User: The target is a DUF3224 domain-containing protein from Maritalea, and the binder is a nanobody.
Target sequence: MRILAGEFTIAKWEEKSFLEVSDPAKANEADIVYNVSGDLKGQLSGKYLLIYQNEQTASYCGALQFTGTIGALEGTFFLQEIGTFANDIARTAWTIIKGSGQGDFAKIVGAGSYAATDGTVNFSLEVEGI
Starting nanobody, the first parent: QVQLQESGGGLVQAGGSLRLSCAASGRTFDYNGMGWFRQAPGKEREFVAAVYKRSGKTYNADSVKGRFTISRDNAKNTVSLQMNSLKPEDTAVYYCAAISGLFMTEDYANYWGQGTQVTVSS

Computed backbone of the complex, before any changes:
């Protein structure tokens, strides 16, 4: 078991509605890309579905592909993301999707999290199978 | 899908005031708020102020706090930036943006106006 620490910044965030719902709620999807550094180096790319209960709170889920390196290892794997936005903080849990890895990450499994405000986001990821 | 048109820029003496306006049209229900950003020659674009579309909660950069006030008119789909006590360092192109994401910051701004010049002379 390895505990990885990293950080990401937003390279792309494109959000639009996917259902028309009554105020104050919104139902949006987002296309995202993050630049990742630290123990992981590369990009996360993927999609979110976000349900805003109002302008200041949301619940969201997503799927993200990591492409890049962990030390000398390289390849790709996917994460599931589930989180909430409230009190100006986005709190997210990540799960590595077992069986989604390629290259040096073929057997990777694990879980992680972050708590984000604006700017650079620090995350942790606890992994096995690498 | 969202079109933004700024107005109200110009030349003003230090200590003076200007009011910028931004009209939004098109598919406006996709964004959460609107904001103002500015870029001085040779500098990176920086945040000035933003307002949530429905609640009206506002955010201001520290450099303009107490001098600039952002406000909105939902009936006209406009936001305004009242700029008081202007200084030469406020000289910049001011951009209106529609912000779609969780935070009222540039990273979540999907739609931008063309910009309006503000010049503050000493």
């Amino acid at each position: 078991m390895r505990i990885l620490a990293g950080e990401f910044t937003i390279a792309k965030w494109e959000e639009k509605s996917f259902l028309e719902v009554s105020d104050p709620a919104k139902a949006n999807e987002a296309d995202i890309v993050y630049n990742v550094s630290g123990d992981l180096k590369g990009q996360l790319s993927g999609k979110y579905l976000l349900i805003y209960q109002n302008e200041q709170t949301a619940s969201y889920c997503g799927a993200l592909q990591f492409t890049g390196t962990i030390g000398a290892l390289e390849g790709t794997f996917f994460l599931q993301e589930i989180g909430t936005f409230a009190n100006d903080i986005a709190r997210t849990a990540w799960t590595i999707i077992k069986g989604s890895g390629q290259g040096d990450f073929a057997k990777i499994v694990g879980a992680g999290s972050y708590a984000a405000t604006d700017g650079t986001v620090n995350f942790s990821l606890e992994v096995e199978g690498i | 899908q969202v079109q933004l048109q700024e107005s109200g820029g110009g030349l003003v003496q230090a200590g003076g005031s200007l009011r910028l306006s931004c009209a939004a049209s098109g598919r406006t229900f996709d964004y959460n708020g609107m904001g103002w950003f500015r870029q001085a020659p040779g500098k990176e674009r920086e945040f000035v102020a933003a307002v949530y579309k429905r609640s009206g909660k506002t955010y201001n950069a520290d450099s303009v706090k107490g001098r600039f006030t952002i406000s909105r008119d939902n009936a006209k789909n406009t936001v305004s930036l009242q700029m008081n006590s202007l200084k030469p360092e406020d000289t910049a192109v001011y951009y209106c943006a529609a912000i779609s994401g969780l935070f009222m910051t540039e990273d979540y701004a999907n739609y931008w106006g063309q910009g309006t010049q503000v010049t503050v002379s000493s």
Every structure and every binding outcome discussed here is computed by a model; none is a laboratory measurement. The first trial makes one swap in the binder's CDR3, L102E, putting an acid where a greasy side chain was. How does it fare?

Advisor: L102E is predicted to weaken binding sharply, so the parent stays as it is. In the parent, the binder's L102 rests against the target's L50, Y52 and F85, a largely hydrophobic patch. With E102 the model finds no placement it trusts, so there are no new contacts to read. A likely reason is that a charged carboxylate is costly to bury among such side chains.

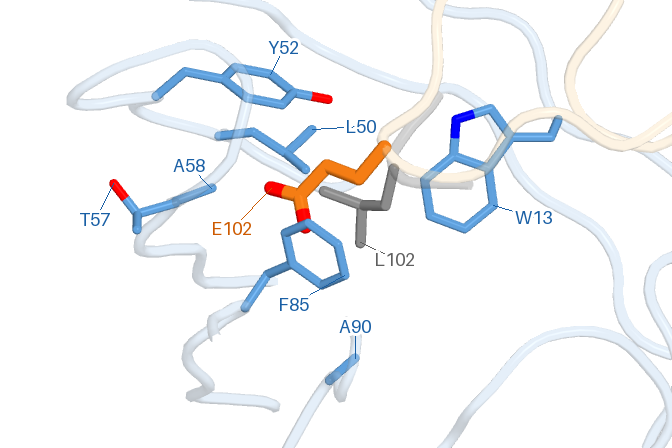
L102E laid onto the parent's pose, with the old side chain gray, the new one orange, and target residues including L50, Y52 and F85 blue. Only one of the repeated predictions is pictured each time, with dashes for its possible hydrogen bonds; a bond that most other predictions lack is treated as absent in the text.

User: The next trial pairs S55D in CDR2 with G101R in CDR3. What happens to the same parent?

Advisor: Together they are expected to reduce affinity by a large margin, and neither is kept. The binder's S55 hydrogen-bonds to the target's E55 through both its backbone and its side chain, while G101 only skims the target's W13, E15 and Y52. The model can't settle on a pose for the double variant. An aspartate facing E55 would probably be repelled, but a bulky arginine replacing glycine could also do harm, and this trial can't separate the two.

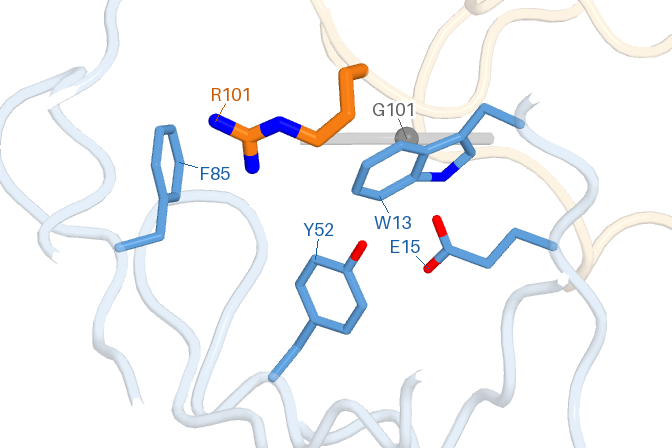
G101R laid onto the parent's pose, near the target's W13, E15, Y52 and F85.

User: Now two CDR1 swaps together, D30E and N32E. One lengthens an acid and the other adds one. Does the parent change?

Advisor: No. The pair is predicted to weaken binding, by a plain margin. In the parent, N32 hydrogen-bonds to the target's K26, and D30 lies just within reach of S17 and K26. No reliable pose emerges for the variant. The contacts don't explain this: added negative charge near a lysine might have been expected to help. Nor can the loss be pinned on either swap.

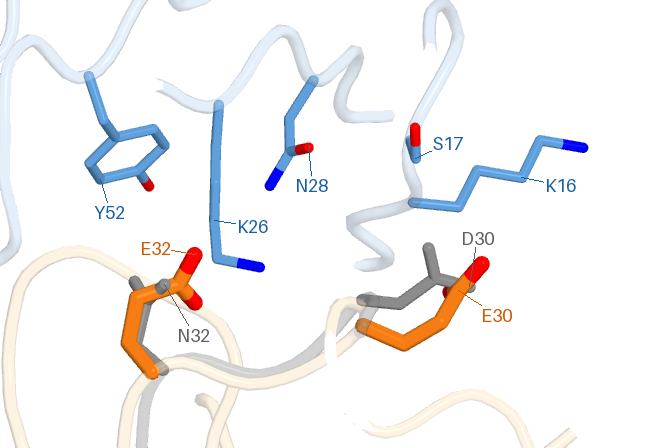
D30E and N32E, near the target's S17, K26, N28 and Y52.

User: What about F103W in CDR3, one aromatic for a larger one?

Advisor: Binding is predicted to stay about where it was, and the parent is retained. F103 sits against the target's F85 and T117. W103 instead meets A90, A116, T117 and D118, and the whole pose shifts. The binder's S100 gains contact with the target's W13, but in CDR2 Y52 loses its packing on E55, K53 its backbone hydrogen bond to E55, and R54 its packing on D23. The gains and losses may roughly cancel.

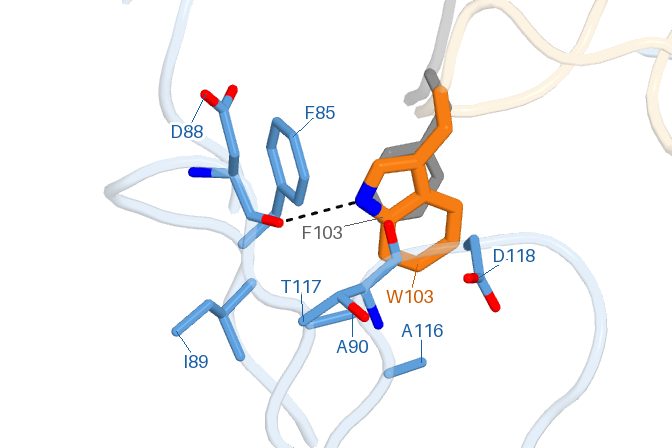
F103W, near the target's F85, A90, A116, T117 and D118.

User: And F103P, at the same position in the same parent?

Advisor: F103P is expected to reduce affinity greatly, so F103 stays. The model offers no dependable pose, which leaves the fate of the F85 and T117 contacts unknown. Proline has no aromatic ring to lay against F85, and that is a plausible reason for the drop, given that tryptophan, which keeps a ring, holds level.

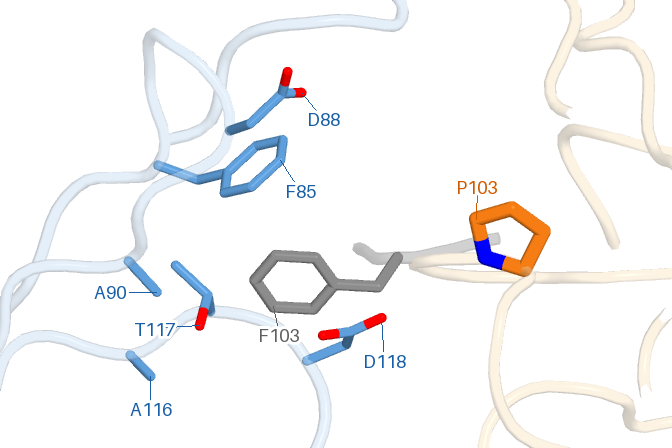
F103P laid onto the parent's pose, near the target's F85, T117 and D118.

User: Back to CDR1 for another pair, D30Q with N32Y. This removes a negative charge and adds an aromatic. What is the result?

Advisor: The two swaps are predicted to weaken binding severely, and the parent is unchanged. Again the model has no pose it can stand behind. N32's hydrogen bond to the target's K26 is at stake, as is D30's slight contact with S17 and K26. Losing an acid near a lysine may hurt, but so may replacing the asparagine, and the paired result doesn't say which matters.

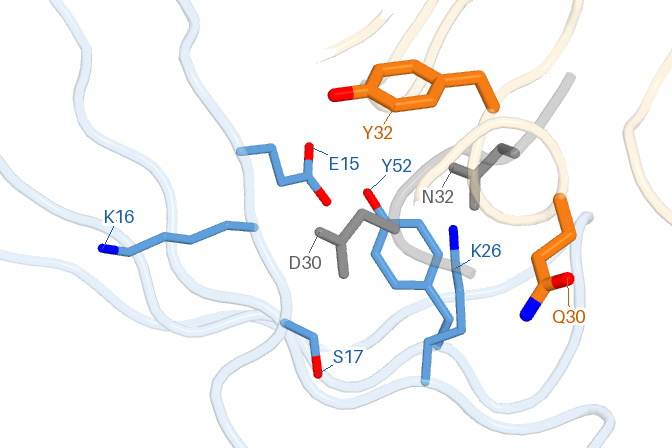
D30Q and N32Y, near the target's S17, K26 and Y52.

User: Next come R54Y in CDR2 and S100Y in CDR3, two tyrosines at once. Do they earn a place?

Advisor: Yes. The pair is predicted to strengthen binding, and both swaps go into the new parent. R54 had a salt bridge with the target's D23. Y54 replaces it with a hydrogen bond to D23 and packing on D23 and P24, and keeps the backbone hydrogen bond to E55. S100 made only slight contact with E15 and Y52, whereas Y100 lies against E15 and its backbone hydrogen-bonds to the target's Y52. D30 also gains contacts with S17 and N28, while F29 loses S17 and L102 loses L50. The larger side chains may simply cover more of the target, but credit can't be divided between them.

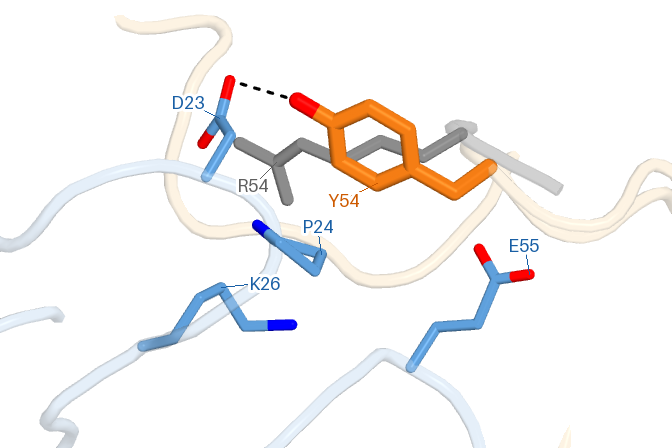
R54Y, near the target's D23, P24, K26 and E55.

User: With Y54 and Y100 in the parent, L102 comes up again, this time as L102F. What does a larger hydrophobic residue do?

Advisor: L102F is expected to enhance affinity by a large margin, and it joins the parent. L102 was touching only the target's Y52 and F85. F102 reaches W13, L50, Y52, Y60, F85 and A90. Elsewhere, F29 regains S17, N32 meets E55, and G101's backbone hydrogen-bonds to the target's Y52. The likeliest reason is that a flat, greasy ring fills this mostly aromatic patch better than leucine does.

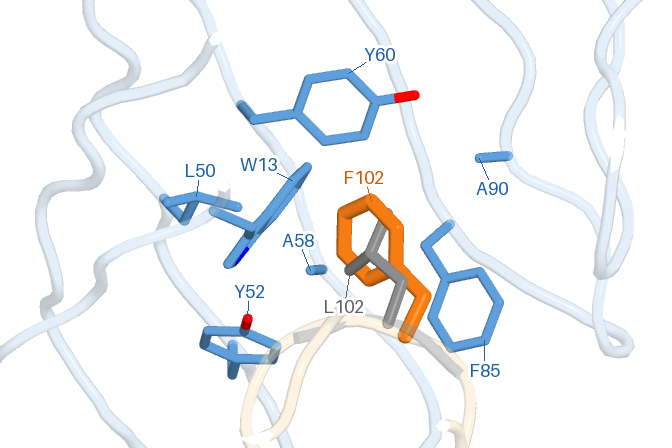
L102F, near the target's W13, L50, Y52, Y60, F85 and A90.

User: On this new parent, how does T105D in CDR3 do?

Advisor: T105D is predicted to weaken binding drastically, so T105 remains. The threonine has only a light touch on the target's D118, and with aspartate there the model loses confidence in any pose. Two negative charges facing each other would tend to repel, which probably accounts for at least part of the loss.

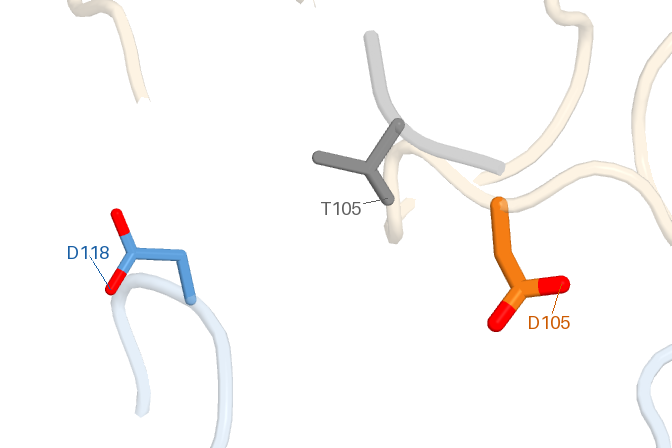
T105D, near the target's D118.

User: Then two lysines together, Y54K in CDR2 and F103K in CDR3. The target has acids near both positions. Does that pay off?

Advisor: It doesn't: the pair is expected to reduce affinity heavily, and the parent keeps Y54 and F103. On paper the lysines do well. K54 forms a salt bridge with D23, and K103 forms one with D118 and hydrogen-bonds to the backbone of D88 and T117. However, F103's packing on T117 and D118 disappears, and in CDR1 R27 and F29 lose S17 while N32 loses E55. Perhaps the new charges don't repay the lost aromatic surface, though the trial doesn't show which lysine does the damage.

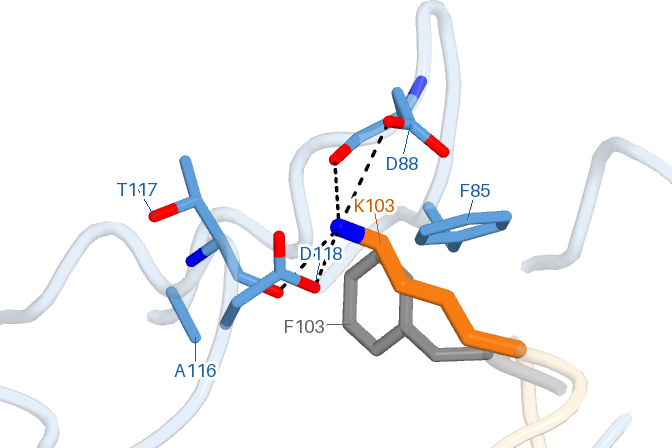
F103K, near the target's F85, D88, A116, T117 and D118.

User: Position 54 alone, then: Y54M, which is flexible and uncharged. Better or worse?

Advisor: Neither, as binding is predicted to hold roughly level, and Y54 stays. The tyrosine leans on the target's P24, while M54 leans on D23 and E55. Both keep the backbone hydrogen bond to E55, though the neighbouring K53 loses its own. Methionine is also sizeable and uncharged, which may be why it serves about as well.

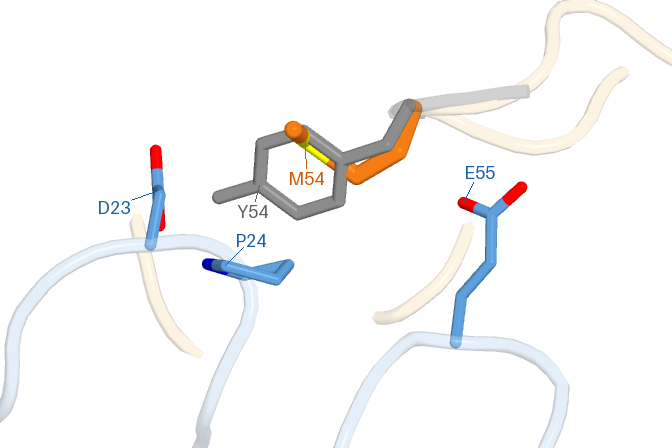
Y54M, near the target's D23, P24 and E55.

User: The next trial joins Y31E in CDR1 to Y108V in CDR3. What becomes of the parent?

Advisor: It stands, because the pair is predicted to weaken binding very strongly. Y31 makes little contact, just brushing the target's K26, but Y108 is pressed against I10 and W13. No trustworthy pose comes back. Valine is smaller and has no ring, so lost packing at 108 is a reasonable suspicion, but the double swap can't confirm it.

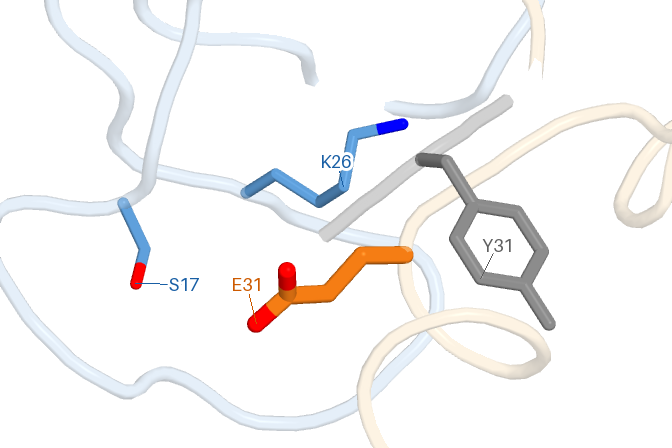
Y31E laid onto the parent's pose, near the target's S17 and K26.

User: Y108N tests that position by itself. How does it rank?

Advisor: Far below the parent: it is expected to reduce affinity greatly, and Y108 is kept. N108 still touches the target's W13 but no longer reaches I10. Further off, K53 loses its backbone hydrogen bond to E55, G101 loses its own to the target's Y52, and F103 comes away from D88. A small polar side chain is probably a poor substitute for an aromatic one against isoleucine and tryptophan.

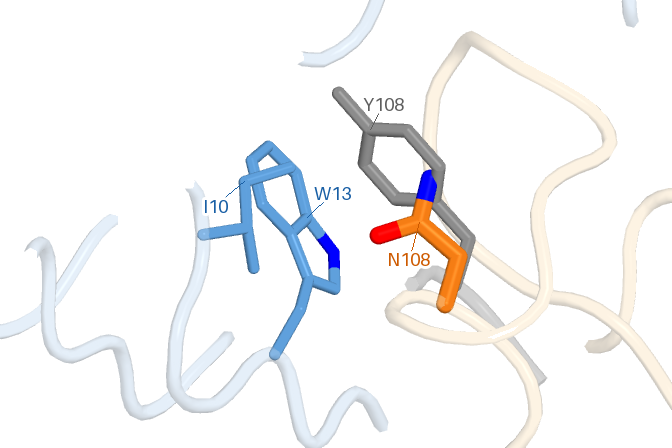
Y108N, near the target's I10 and W13.

User: And G101L, which gives the CDR3 glycine a side chain?

Advisor: The swap is predicted to weaken binding by a wide margin, so the glycine remains. In this parent, G101's backbone hydrogen-bonds to the target's E15 and Y52. With leucine, the model can't place the binder with any assurance. The added bulk may not fit so close to the target, which would also suit the earlier failure of the pair containing G101R.

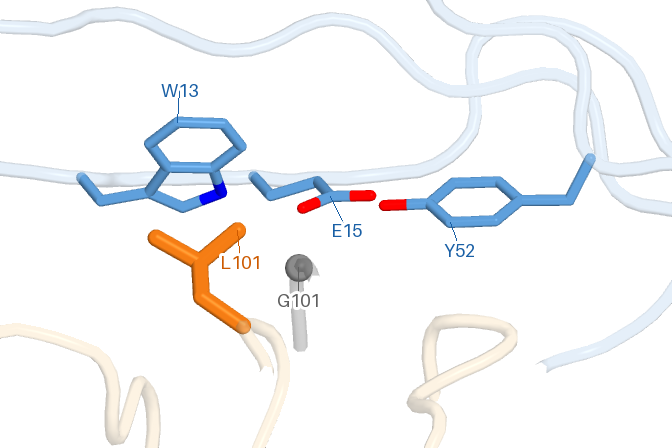
G101L laid onto the parent's pose, near the target's W13, E15 and Y52.

User: N32Y returns, now without a partner. Does it do any better alone?

Advisor: It is still expected to reduce affinity, by a plain margin, and N32 stays. N32 hydrogen-bonds to the target's K26 and touches E55. Y32 gives up that hydrogen bond, forms one to the backbone of P24, and packs against P24, K26, Y52, N54 and E55. Meanwhile G101 loses its backbone hydrogen bond to the target's Y52, and F103 loses D88. The longer contact list at 32 doesn't explain the drop; the losses in CDR3 may contribute.

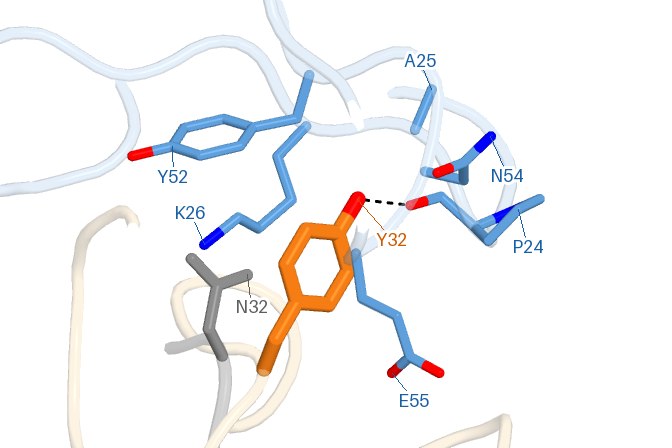
N32Y, near the target's P24, K26, Y52, N54 and E55.

User: What of Y100H, a smaller ring at one of the tyrosines the parent gained earlier?

Advisor: Y100H is predicted to weaken binding strongly, and Y100 is retained. H100 still lies against the target's E15 and even adds a hydrogen bond to its backbone. But G101 loses its backbone hydrogen bond to the target's Y52, and F102 loses W13. Those losses may matter, yet the local contacts alone wouldn't predict so large a fall.

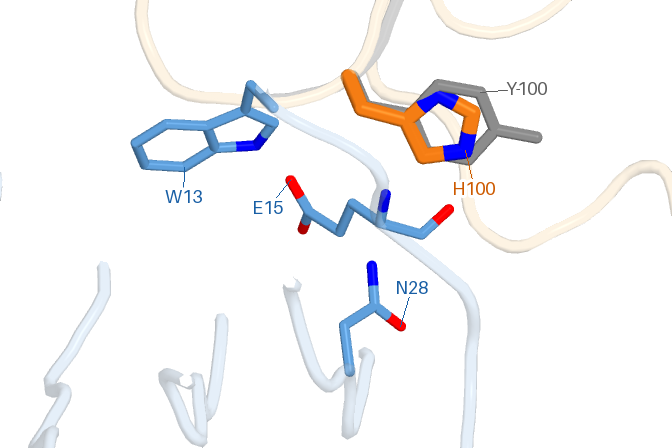
Y100H, near the target's W13, E15 and N28.

User: S55N puts a slightly longer polar side chain in CDR2. Any effect?

Advisor: Hardly any: predicted binding is about the same, and S55 stays. N55 keeps both hydrogen bonds to the target's E55, adds one to Q56 and packs on E55, while K53 loses its backbone hydrogen bond to E55. Asparagine is polar and uncharged like serine, so it plausibly does the same job.

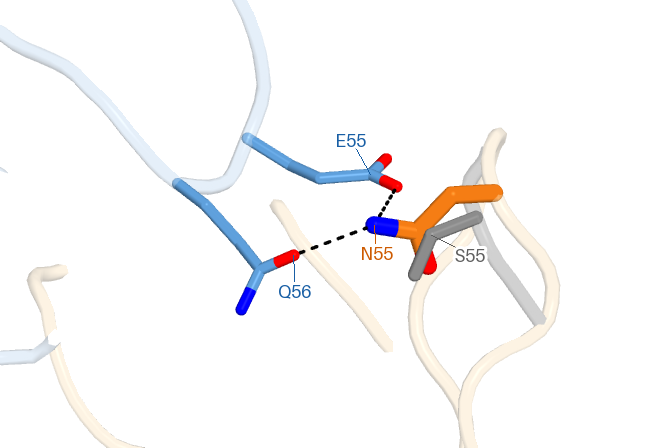
S55N, near the target's E55 and Q56.

User: Now Y52R, also in CDR2. Is the parent's tyrosine worth giving up?

Advisor: It is, since Y52R is predicted to strengthen binding, and R52 enters the parent. The binder's Y52 only packed on the target's E55. R52 packs on E55 and Q56, and its side chain hydrogen-bonds to the backbone of E55. N32 now also contacts the target's Y52, with a hydrogen bond, and F103 reaches A116. In exchange, F29 loses S17, K53 loses its backbone hydrogen bond to E55, and G101 loses its own to the target's Y52. A positive charge beside the acidic E55 is one likely benefit.

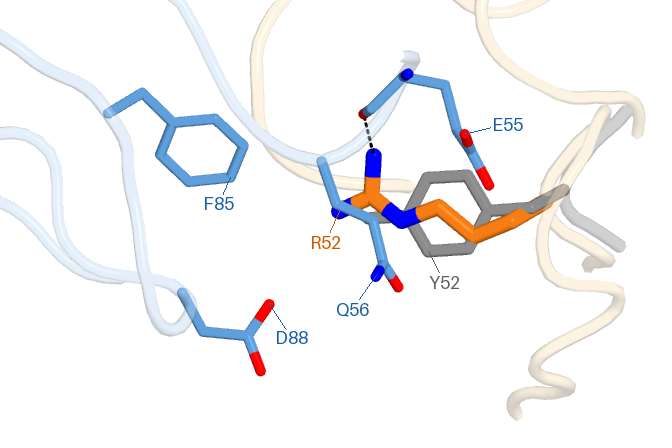
Y52R, near the target's E55, Q56, F85 and D88.

User: Which design comes out on top, and how does it differ from the start?

Advisor: The best is the parent as it now stands, carrying Y52R, R54Y, S100Y and L102F. It is predicted to bind far more strongly than the starting nanobody, and the model is confident of its interface.
Final design: QVQLQESGGGLVQAGGSLRLSCAASGRTFDYNGMGWFRQAPGKEREFVAAVRKYSGKTYNADSVKGRFTISRDNAKNTVSLQMNSLKPEDTAVYYCAAIYGFFMTEDYANYWGQGTQVTVSS

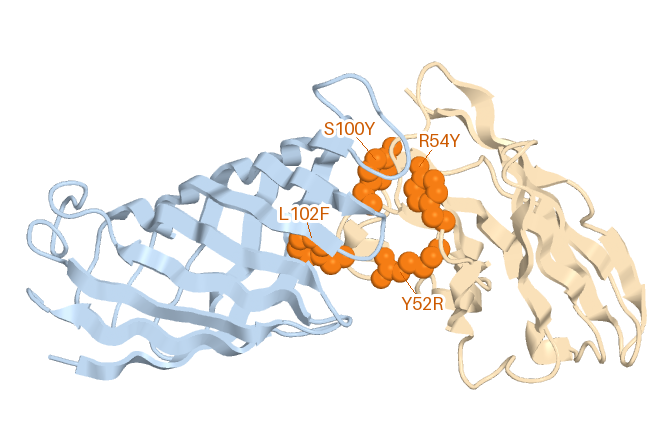
The whole final complex, with the target pale blue, the binder pale orange, and the side chains that differ from the start shown as orange spheres.

User: So what does this target want from a binder?

Advisor: The predictions favor an aromatic core in CDR3. Position 102 wants phenylalanine, set among the target's W13, L50, Y52, Y60, F85 and A90; leucine is weaker, and glutamate fails. Position 103 wants a large aromatic, with phenylalanine and tryptophan about equal and proline poor. Position 108 wants tyrosine against I10 and W13, since asparagine does badly. Position 100 favors tyrosine over histidine, although its gain over serine came only alongside R54Y. Position 101 is best left as glycine, with its backbone close to E15.

CDR2 handles the polar edge around D23, E55 and Q56. Arginine beats tyrosine at 52. Position 54 accepts tyrosine or methionine, and position 55 accepts serine or asparagine. K57 forms a salt bridge with the target's D88, but no trial tests it. In CDR1, asparagine at 32 is preferred to tyrosine; D30 has several contacts with S17, K26 and N28, but was only ever changed together with N32, so its own worth is unsettled.

What to avoid is an acid at 102, in the greasy patch, or at 105, facing D118. Lysines at 54 and 103, valine at 108, arginine at 101 and aspartate at 55 all appear in losing pairs, so the case against each is weaker. Finally, new hydrogen bonds or salt bridges don't guarantee a better prediction: the paired lysines, Y32 and H100 all gain some and still rank lower.